Antibody Fv edits against the archaeal stress response translation initiation inhibitor YciH

Target, YciH: MEMRRFGKPTTVVEGLKMSERDLHELARKMKKGLAAGGTVKDGIILLQGDHRENAAKILVESGFSQGSIEIL

Starting Fv, numbered sequentially along each chain (H: for heavy, L: for light): VH: QVQLVQSGAEVKKPGASVKVSCKAFGYTFTSYVYHWVRQAPGQGLEWVGWINPDIGITNYAQKFQGRVTMTRDTSISTAYMELSRLRSDDTAVYYCARWDAKRDALDIWGQGTMVTVSS VL: DIQMTQSPSSVSASVGDRVTIACRASESVKNYLNWYQQRPGKAPQLLIYAASNLQSGVPSRFSGSGSGTDFTLTINSLQPEDFATYYCQQEYSNILTFGGGTKLEIK

Predicted structure:
């Protein structure tokens, strides 16, 4: 339903097995590093715009293995 | 000199908790992620999890979820691992190790902390 | 989880010998495979990262090869200080998995 209101691309970061607190800390880091709006919903980080490659770099910098990250 | 120095050996009874420390020397502590790996006597290496000390996020092996807590104190360049509800099969040497994101590998290891859980 | 199987579990060899140690992953890990050396009573030390790259300070007699599921660590001219246990470790998934180890004994 919300997708019908947005004509702009959205970056979806999913498959994270993290606490709600840690998801918000990671989302804060991503929003700051990408200068993008975003939110955490249902275990998923949503970022305004197409930031897939740069979001993956932030995941690696945050401690996630490069091999565990898939850009679709 | 770049190194990780861990706290001393611990002897615990079943049901107790243990908190192991890992202090970084010779480099910027918050620039790296820290892993914890344990080794039961005569056994191989088992991954416990990691902490990013900059933003405090953690990732735990499923086996330890609910029993392990990793924290840090950036003011003293120290990472911590706490394991609760100890049982005899938690007896192991617990290592901290630094993750080098450029190489995707654990490049610096602490000396290990023996934790013995005996009834 | 990706399972890592090492073989052999132990090997006995002489100084100067060529020794190979195998590591097999239950599914492809591409080149996200590391090797560690652990001398008796000591912490592990990184030997090889990304399947084939030697860590700084590691002697050139060590080499790594392979990709996908099958990997090999080779020691070309075994030295007395190479008495240790060797572990492979995958980091392709979001969890780290180690092989069971290969204990190398020097005759």
């Amino acid at each position: 339903m919300e997708m019908r209101r947005f004509g702009k691309p959205t970056t979806v970061v999913e498959g994270l097995k993290m606490s709600e607190r840690d998801l918000h800390e990671l989302a804060r880091k991503m929003k700051k590093g990408l200068a993008a709006g975003g939110t955490v919903k249902d275990g998923i980080i949503l970022l305004q715009g197409d930031h897939r490659e740069n979001a993956a770099k932030i995941l690696v910098e945050s401690g996630f293995s490069q091999g565990s990250i898939e850009i679709l | 000199q770049v190194q990780l120095v861990q706290s001393g050996a611990e002897v615990k009874k079943p049901g107790a908790s243990v908190k192991v420390s890992c202090k970084a020397f010779g480099y910027t502590f918050t620039s790296y992620v820290y892993h914890w790996v344990r080794q039961a006597p005569g056994q191989g290496l088992e991954w416990v999890g990691w902490i990013n000390p900059d933003i405090g996020i953690t990732n735990y092996a499923q086996k330890f979820q609910g029993r392990v807590t990793m924290t840090r104190d950036t003011s003293i360049s120290t990472a911590y691992m706490e394991l609760s509800r100890l049982r005899s099969d938690d007896t192991a040497v617990y290592y901290c190790a630094r993750w080098d994101a450029k190489r995707d590998a654990l490049d610096i290891w602490g000396q290990g902390t023996m934790v013995t859980v005996s009834s | 989880d990706i399972q890592m199987t090492q073989s052999p579990s132990s090997v006995s060899a002489s100084v100067g010998d060529r020794v190979t140690i195998a590591c097999r992953a239950s599914e492809s890990v591409k080149n996200y495979l590391n090797w560690y050396q652990q001398r008796p009573g000591k912490a592990p030390q990184l030997l090889i990262y990304a399947a084939s790259n030697l860590q700084s300070g590691v002697p050139s007699r060590f080499s790594g090869s392979g990709s996908g599921t099958d990997f090999t660590l080779t020691i070309n001219s075994l030295q007395p200080e190479d008495f240790a246990t060797y572990y492979c470790q995958q980091e392709y998934s979001n969890i780290l998995t180690f092989g069971g180890g290969t204990k190398l004994e020097i005759k």

All structures and outcomes here were computed from a structural model, so they are plausible predictions that no measurement has confirmed.

1. H:tryptophan 50 to methionine made the Fv less likely to bind, by the model. The edit replaced a broad aromatic ring in CDR-H2 with a slimmer, flexible side chain. Neither the starting design nor this mutant could be placed reliably on the target, so no contacts explained the difference. The starting design remained the running best.

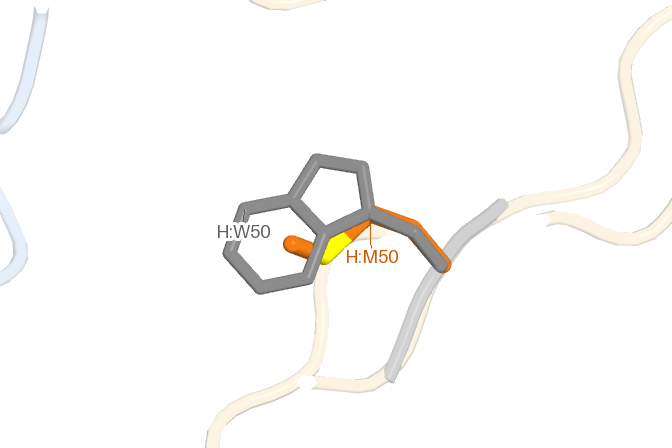
H:tryptophan 50 to methionine is shown with the old binder laid onto the new pose, the old side chain gray and the new one orange, and no target residue (blue in other close-ups) near enough to draw. In every panel, a dashed line is a polar contact in that particular model; the discussion ignores those that don't recur across predictions.

2. With L:asparagine 94 to threonine, computed binding went down. This CDR-L3 position stayed polar but traded an amide for a branched side chain with a hydroxyl. The binding arrangement was uncertain both before and after, so the decline could not be traced to any interaction, and the edit was dropped.

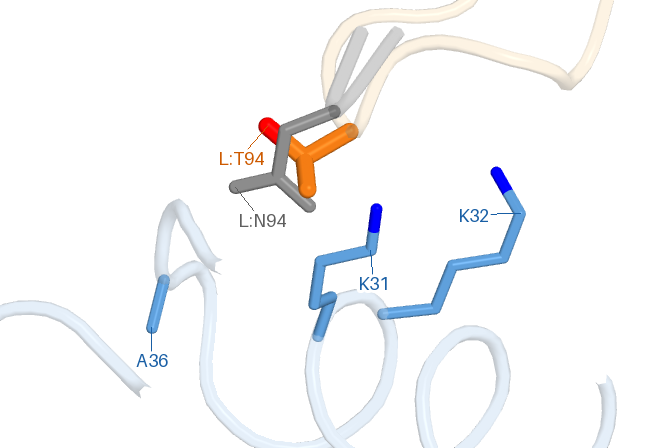
L:asparagine 94 to threonine is shown with the old binder laid onto the new pose, beside target Lys31, Lys32 and Ala36.

3. H:valine 33 to leucine was disfavored by the calculation. Leucine kept this CDR-H1 position hydrophobic while extending it by a carbon. The model still found no dependable way to seat the Fv, which left the cause open. H:Val33 stayed.

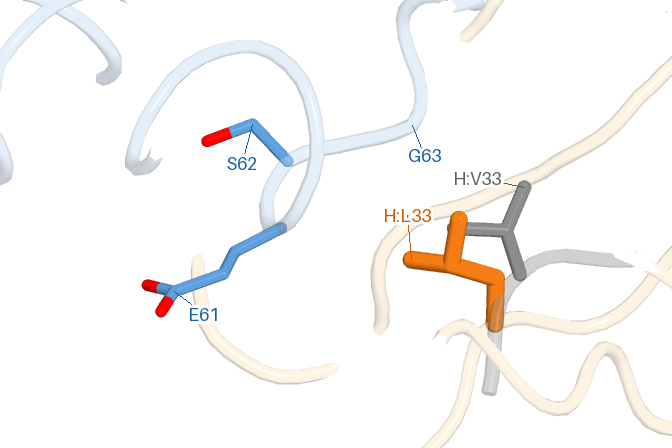
H:valine 33 to leucine is shown with target Glu61, Ser62 and Gly63.

4. For L:tyrosine 92 to lysine, the predicted effect was large and positive. Where the running best had no settled position on the target, this mutant had a defined one, with the backbone of L:Lys92 in CDR-L3 hydrogen bonded to the backbone of target Ser68. That bond did not use the lysine side chain, so it explained the gain only in part. Possibly the long, flexible, positively charged side chain suited the surroundings better than the aromatic ring and let the main chains meet. This mutant became the running best.

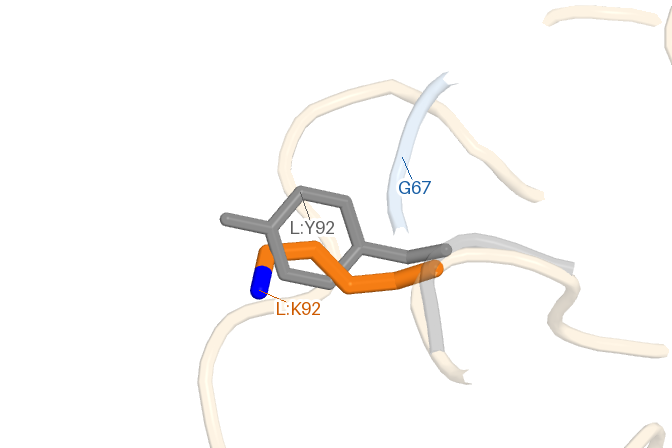
L:tyrosine 92 to lysine is shown next to target Gly67.

5. Computed binding fell sharply with L:lysine 92 to glutamine. The defined pose disappeared, taking with it the main-chain hydrogen bond to target Ser68. Glutamine offered the same backbone groups and was also flexible and polar, so merely removing tyrosine had apparently not been enough. The likelier inference was that lysine's charge or extra reach mattered, although no salt bridge was seen for it. L:Lys92 was kept.

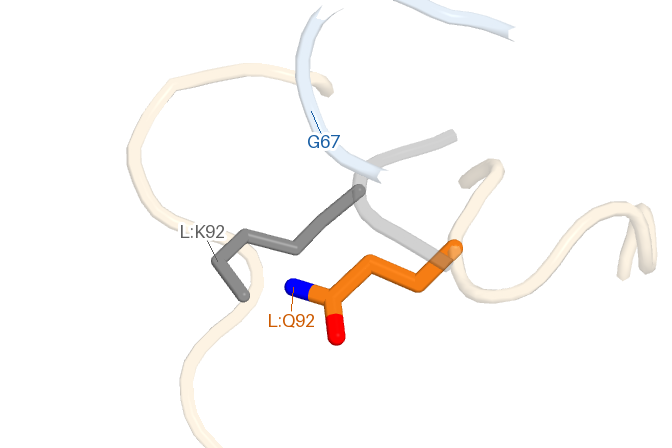
L:lysine 92 to glutamine is shown next to target Gly67.

6. The mutant carrying L:asparagine 31 to lysine was more likely to bind, by the model. Neither side chain at this CDR-L1 position made lasting contact with the target, so direct interactions did not account for the gain. The added positive charge may have acted at a distance, or the edit may have influenced the loop's shape. L:Lys31 joined L:Lys92 in the running best.

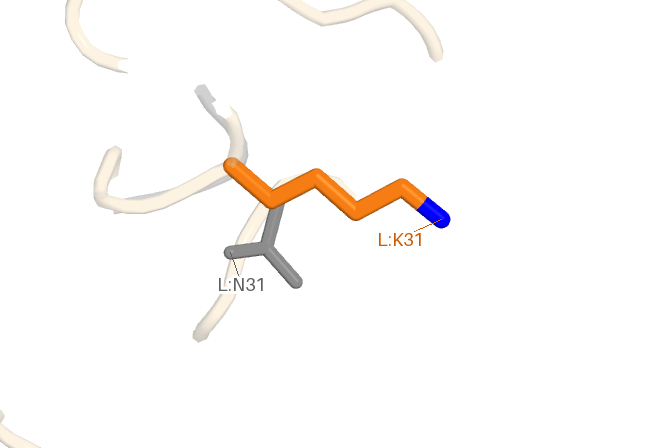
L:asparagine 31 to lysine is shown with no target residue near enough to draw.

7. H:asparagine 52 to histidine was strongly disfavored by the calculation. In the running best, the side chain of H:Asn52 in CDR-H2 hydrogen bonded to the backbone of target Ser62, at the end of a helix. With histidine, the model could no longer place the Fv with confidence. Histidine can form hydrogen bonds too, but its larger, rigid ring probably fitted poorly so close to the target's main chain. The asparagine was retained.

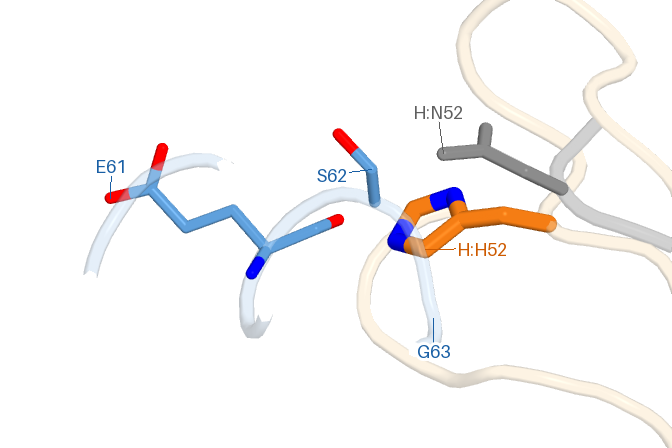
H:asparagine 52 to histidine is shown with target Glu61, Ser62 and Gly63.

8. Changing H:aspartate 104 to glutamine sent computed binding up. Both versions of this CDR-H3 residue lay against target Gln66 and hydrogen bonded to its backbone, so the contacts alone did not separate them. One reasonable reading was that a neutral amide cost less to shield from water than a carboxylate, and could donate hydrogen bonds as well as accept them. H:Gln104 was carried into the running best.

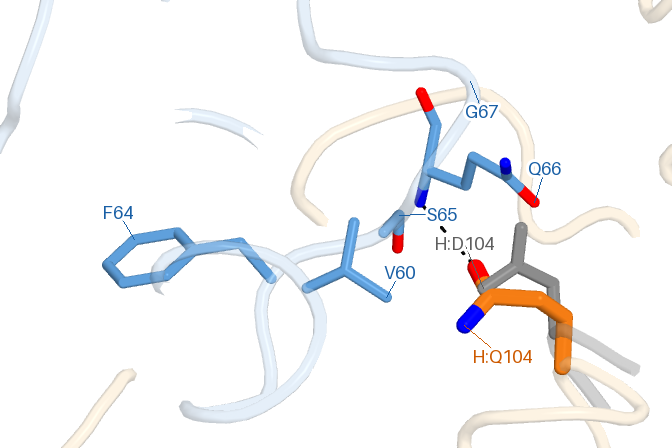
H:aspartate 104 to glutamine is shown with target Val60, Phe64, Ser65, Gln66 and Gly67.

9. H:isoleucine 57 to lysine left the Fv far less likely to bind, by the model. H:Ile57 in CDR-H2 had nestled against target Met18, Asp22 and Phe64, whereas the mutant had no reliable placement at all. Lysine might have seemed a natural partner for target Asp22, but the methionine and phenylalanine made this a largely greasy patch. It probably needed a compact hydrophobic side chain more than a complementary charge. The running best was unchanged.

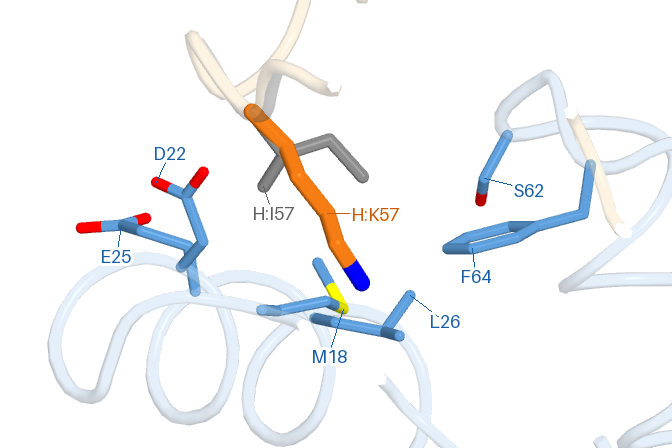
H:isoleucine 57 to lysine is shown with the mutant laid onto the earlier design's pose, among target Met18, Asp22, Glu25, Leu26, Ser62 and Phe64.

10. L:asparagine 53 to threonine and L:glutamate 91 to valine were made together, and the predicted effect was positive. Position L:53 in CDR-L2 had no persistent contact with the target in either form. Position L:91 in CDR-L3 hydrogen bonded to target Ser65 through its own backbone, and valine preserved that bond. Elsewhere, H:Ala101 in CDR-H3 came to rest against target Val60. Removing a negative charge near the interface may have let the loops settle closer, but neither edit was tested alone, so neither could take the credit. Both entered the running best.

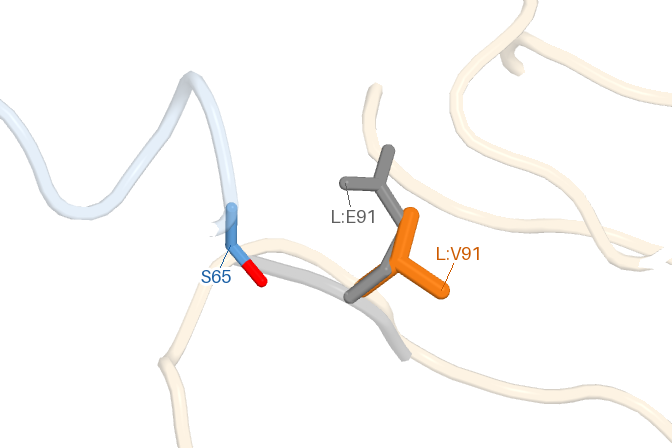
L:glutamate 91 to valine is shown next to target Ser65.

11. Computed binding stayed about level with L:asparagine 94 to serine. L:Asn94 had formed hydrogen bonds to target Ser68 and to the backbone of target Ser65, while the shorter serine only grazed those residues. The lost bonds did not show up in the outcome, perhaps because bonding to the target here was worth little more than bonding to water. With nothing gained, the running best kept L:Asn94.

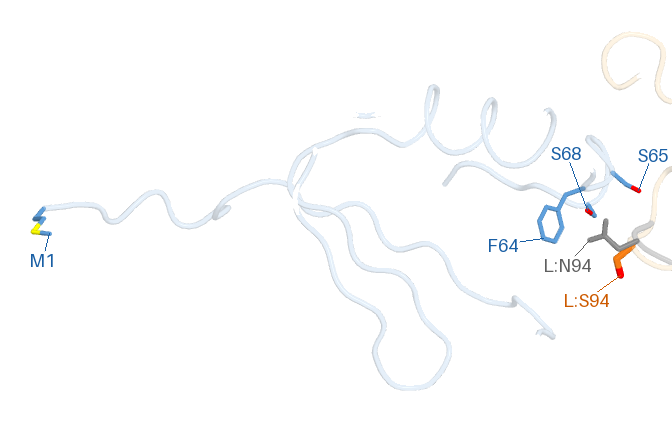
L:asparagine 94 to serine is shown with target Met1, Phe64, Ser65 and Ser68.

12. The calculation disfavored H:asparagine 52 to valine. Valine still leaned on target Ser62, but its nonpolar side chain could not reproduce the hydrogen bond to that residue's backbone. H:Ile57 also lost contact with target Phe64, as did H:Ala101 with target Val60. Taken with the histidine mutant, this suggested that the small amide both fitted the space and held the heavy chain in register. H:Asn52 stayed in place.

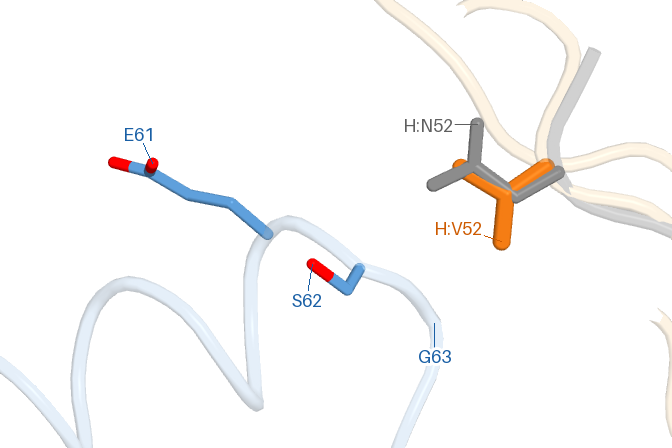
H:asparagine 52 to valine is shown with target Glu61, Ser62 and Gly63.

13. For L:tyrosine 32 to phenylalanine, the predicted effect was roughly neutral. Either ring at this CDR-L1 position rested on target Gln66 and Gly67, where glycine's lack of a side chain left room for a flat aromatic face. The ring therefore seemed to supply the contact, with little help from the hydroxyl. The running best retained L:Tyr32.

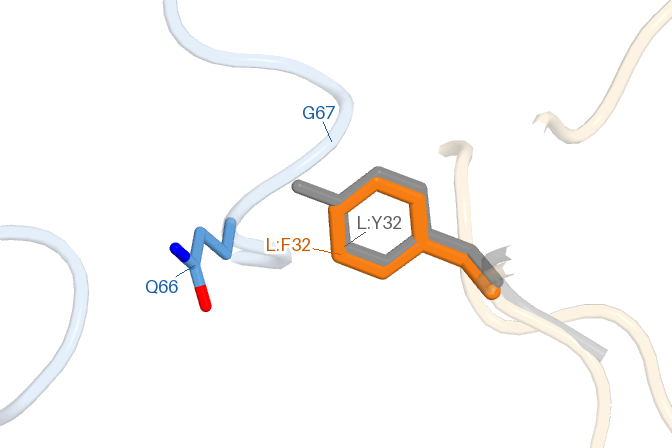
L:tyrosine 32 to phenylalanine is shown with target Gln66 and Gly67.

14. With H:isoleucine 57 to histidine, computed binding went down steeply. Histidine still touched target Met18 and Asp22, and even hydrogen bonded to the aspartate, but it no longer met target Phe64. The backbone of H:Thr58 lost its own hydrogen bond to target Asp22, and H:Ile55 shifted from target Lys29 to Glu25. The new polar bond apparently could not repay the lost hydrophobic contact and the disturbance along CDR-H2, in keeping with the lysine result. The edit was discarded.

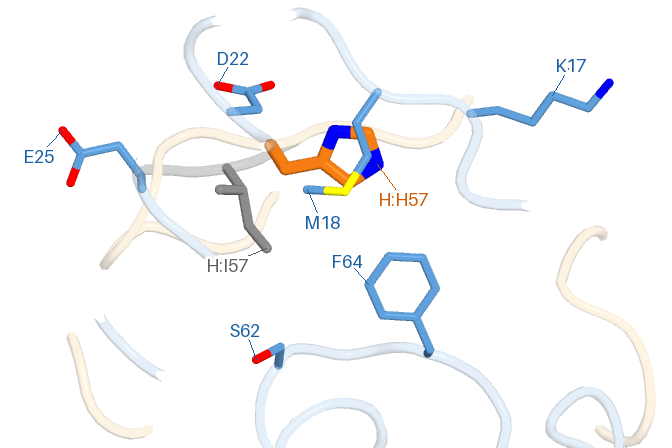
H:isoleucine 57 to histidine is shown with target Lys17, Met18, Asp22, Glu25, Ser62 and Phe64.

15. H:valine 33 to histidine had a negative predicted effect. H:Val33 had sat against target Gly63, whereas histidine spread across target Glu61, Ser62 and Gly63 and hydrogen bonded to the glutamate's backbone. The wider contact did not explain the decline. Since leucine had also been disfavored, albeit before there was a defined pose, the position may simply have suited a small side chain. H:Val33 was kept.

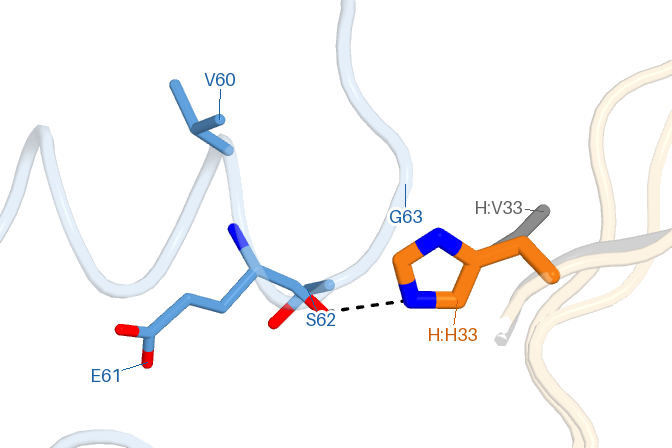
H:valine 33 to histidine is shown with target Val60, Glu61, Ser62 and Gly63.

The best design overall was mutant 10, which was far more likely to bind than the starting Fv, by the model. It carried L:tyrosine 92 to lysine, L:asparagine 31 to lysine, H:aspartate 104 to glutamine, L:asparagine 53 to threonine and L:glutamate 91 to valine.

Its sequence: VH: QVQLVQSGAEVKKPGASVKVSCKAFGYTFTSYVYHWVRQAPGQGLEWVGWINPDIGITNYAQKFQGRVTMTRDTSISTAYMELSRLRSDDTAVYYCARWDAKRQALDIWGQGTMVTVSS VL: DIQMTQSPSSVSASVGDRVTIACRASESVKKYLNWYQQRPGKAPQLLIYAASTLQSGVPSRFSGSGSGTDFTLTINSLQPEDFATYYCQQVKSNILTFGGGTKLEIK

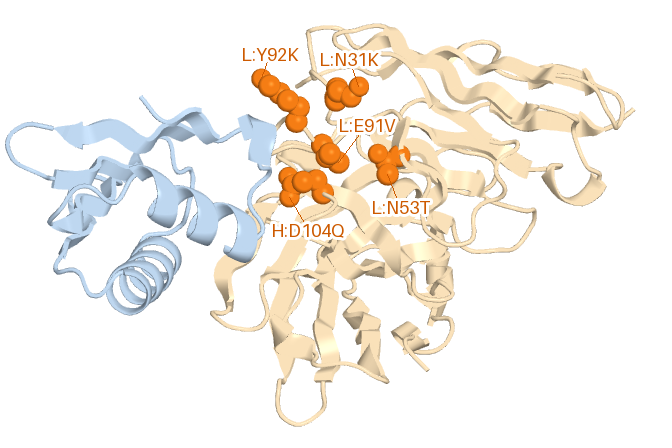
The whole final complex is shown with the target pale blue, the binder pale orange and the side chains that differ from the start as orange spheres.

The predictions favored a binder that followed the target from Val60 to Ser68, a loop and its flanking helical turns, using hydrogen bonds that often involved main-chain atoms. CDR-L3 held target Ser65 and Ser68 through the backbones of L:Val91, L:Lys92 and L:Ser93 and the side chain of L:Asn94. Lysine at L:92, which also lay against target Gly67 in the final complex, was strongly preferred to tyrosine or glutamine. Around target Gln66, the model preferred a neutral amide to an acid at H:104 and accepted either aromatic ring at L:32. It tolerated serine at L:94, though threonine had been disfavored in the starting design. Lysine at L:31 and the pairing of L:Thr53 with L:Val91 were favored for less clear reasons.

On the heavy-chain side, the predictions favored a small valine at H:33 against target Gly63, a compact amide at H:52 for the backbone of target Ser62, and a hydrophobic isoleucine at H:57 against target Met18 and Phe64. H:Trp50, preferred to methionine early on, covered target Gly63 and Phe64. Positions that were never edited completed the interface: H:Asp54 formed a salt bridge with target Lys29, H:Ile55 rested on the same lysine, the H:Thr58 backbone bonded to target Asp22, and H:Ala101 met target Val60. The main things to avoid, by the model, were giving up L:Lys92, putting charged or polar side chains at H:57, replacing the H:52 amide with a ring or a nonpolar group, and adding bulk at H:33, even when the replacement offered a new hydrogen bond.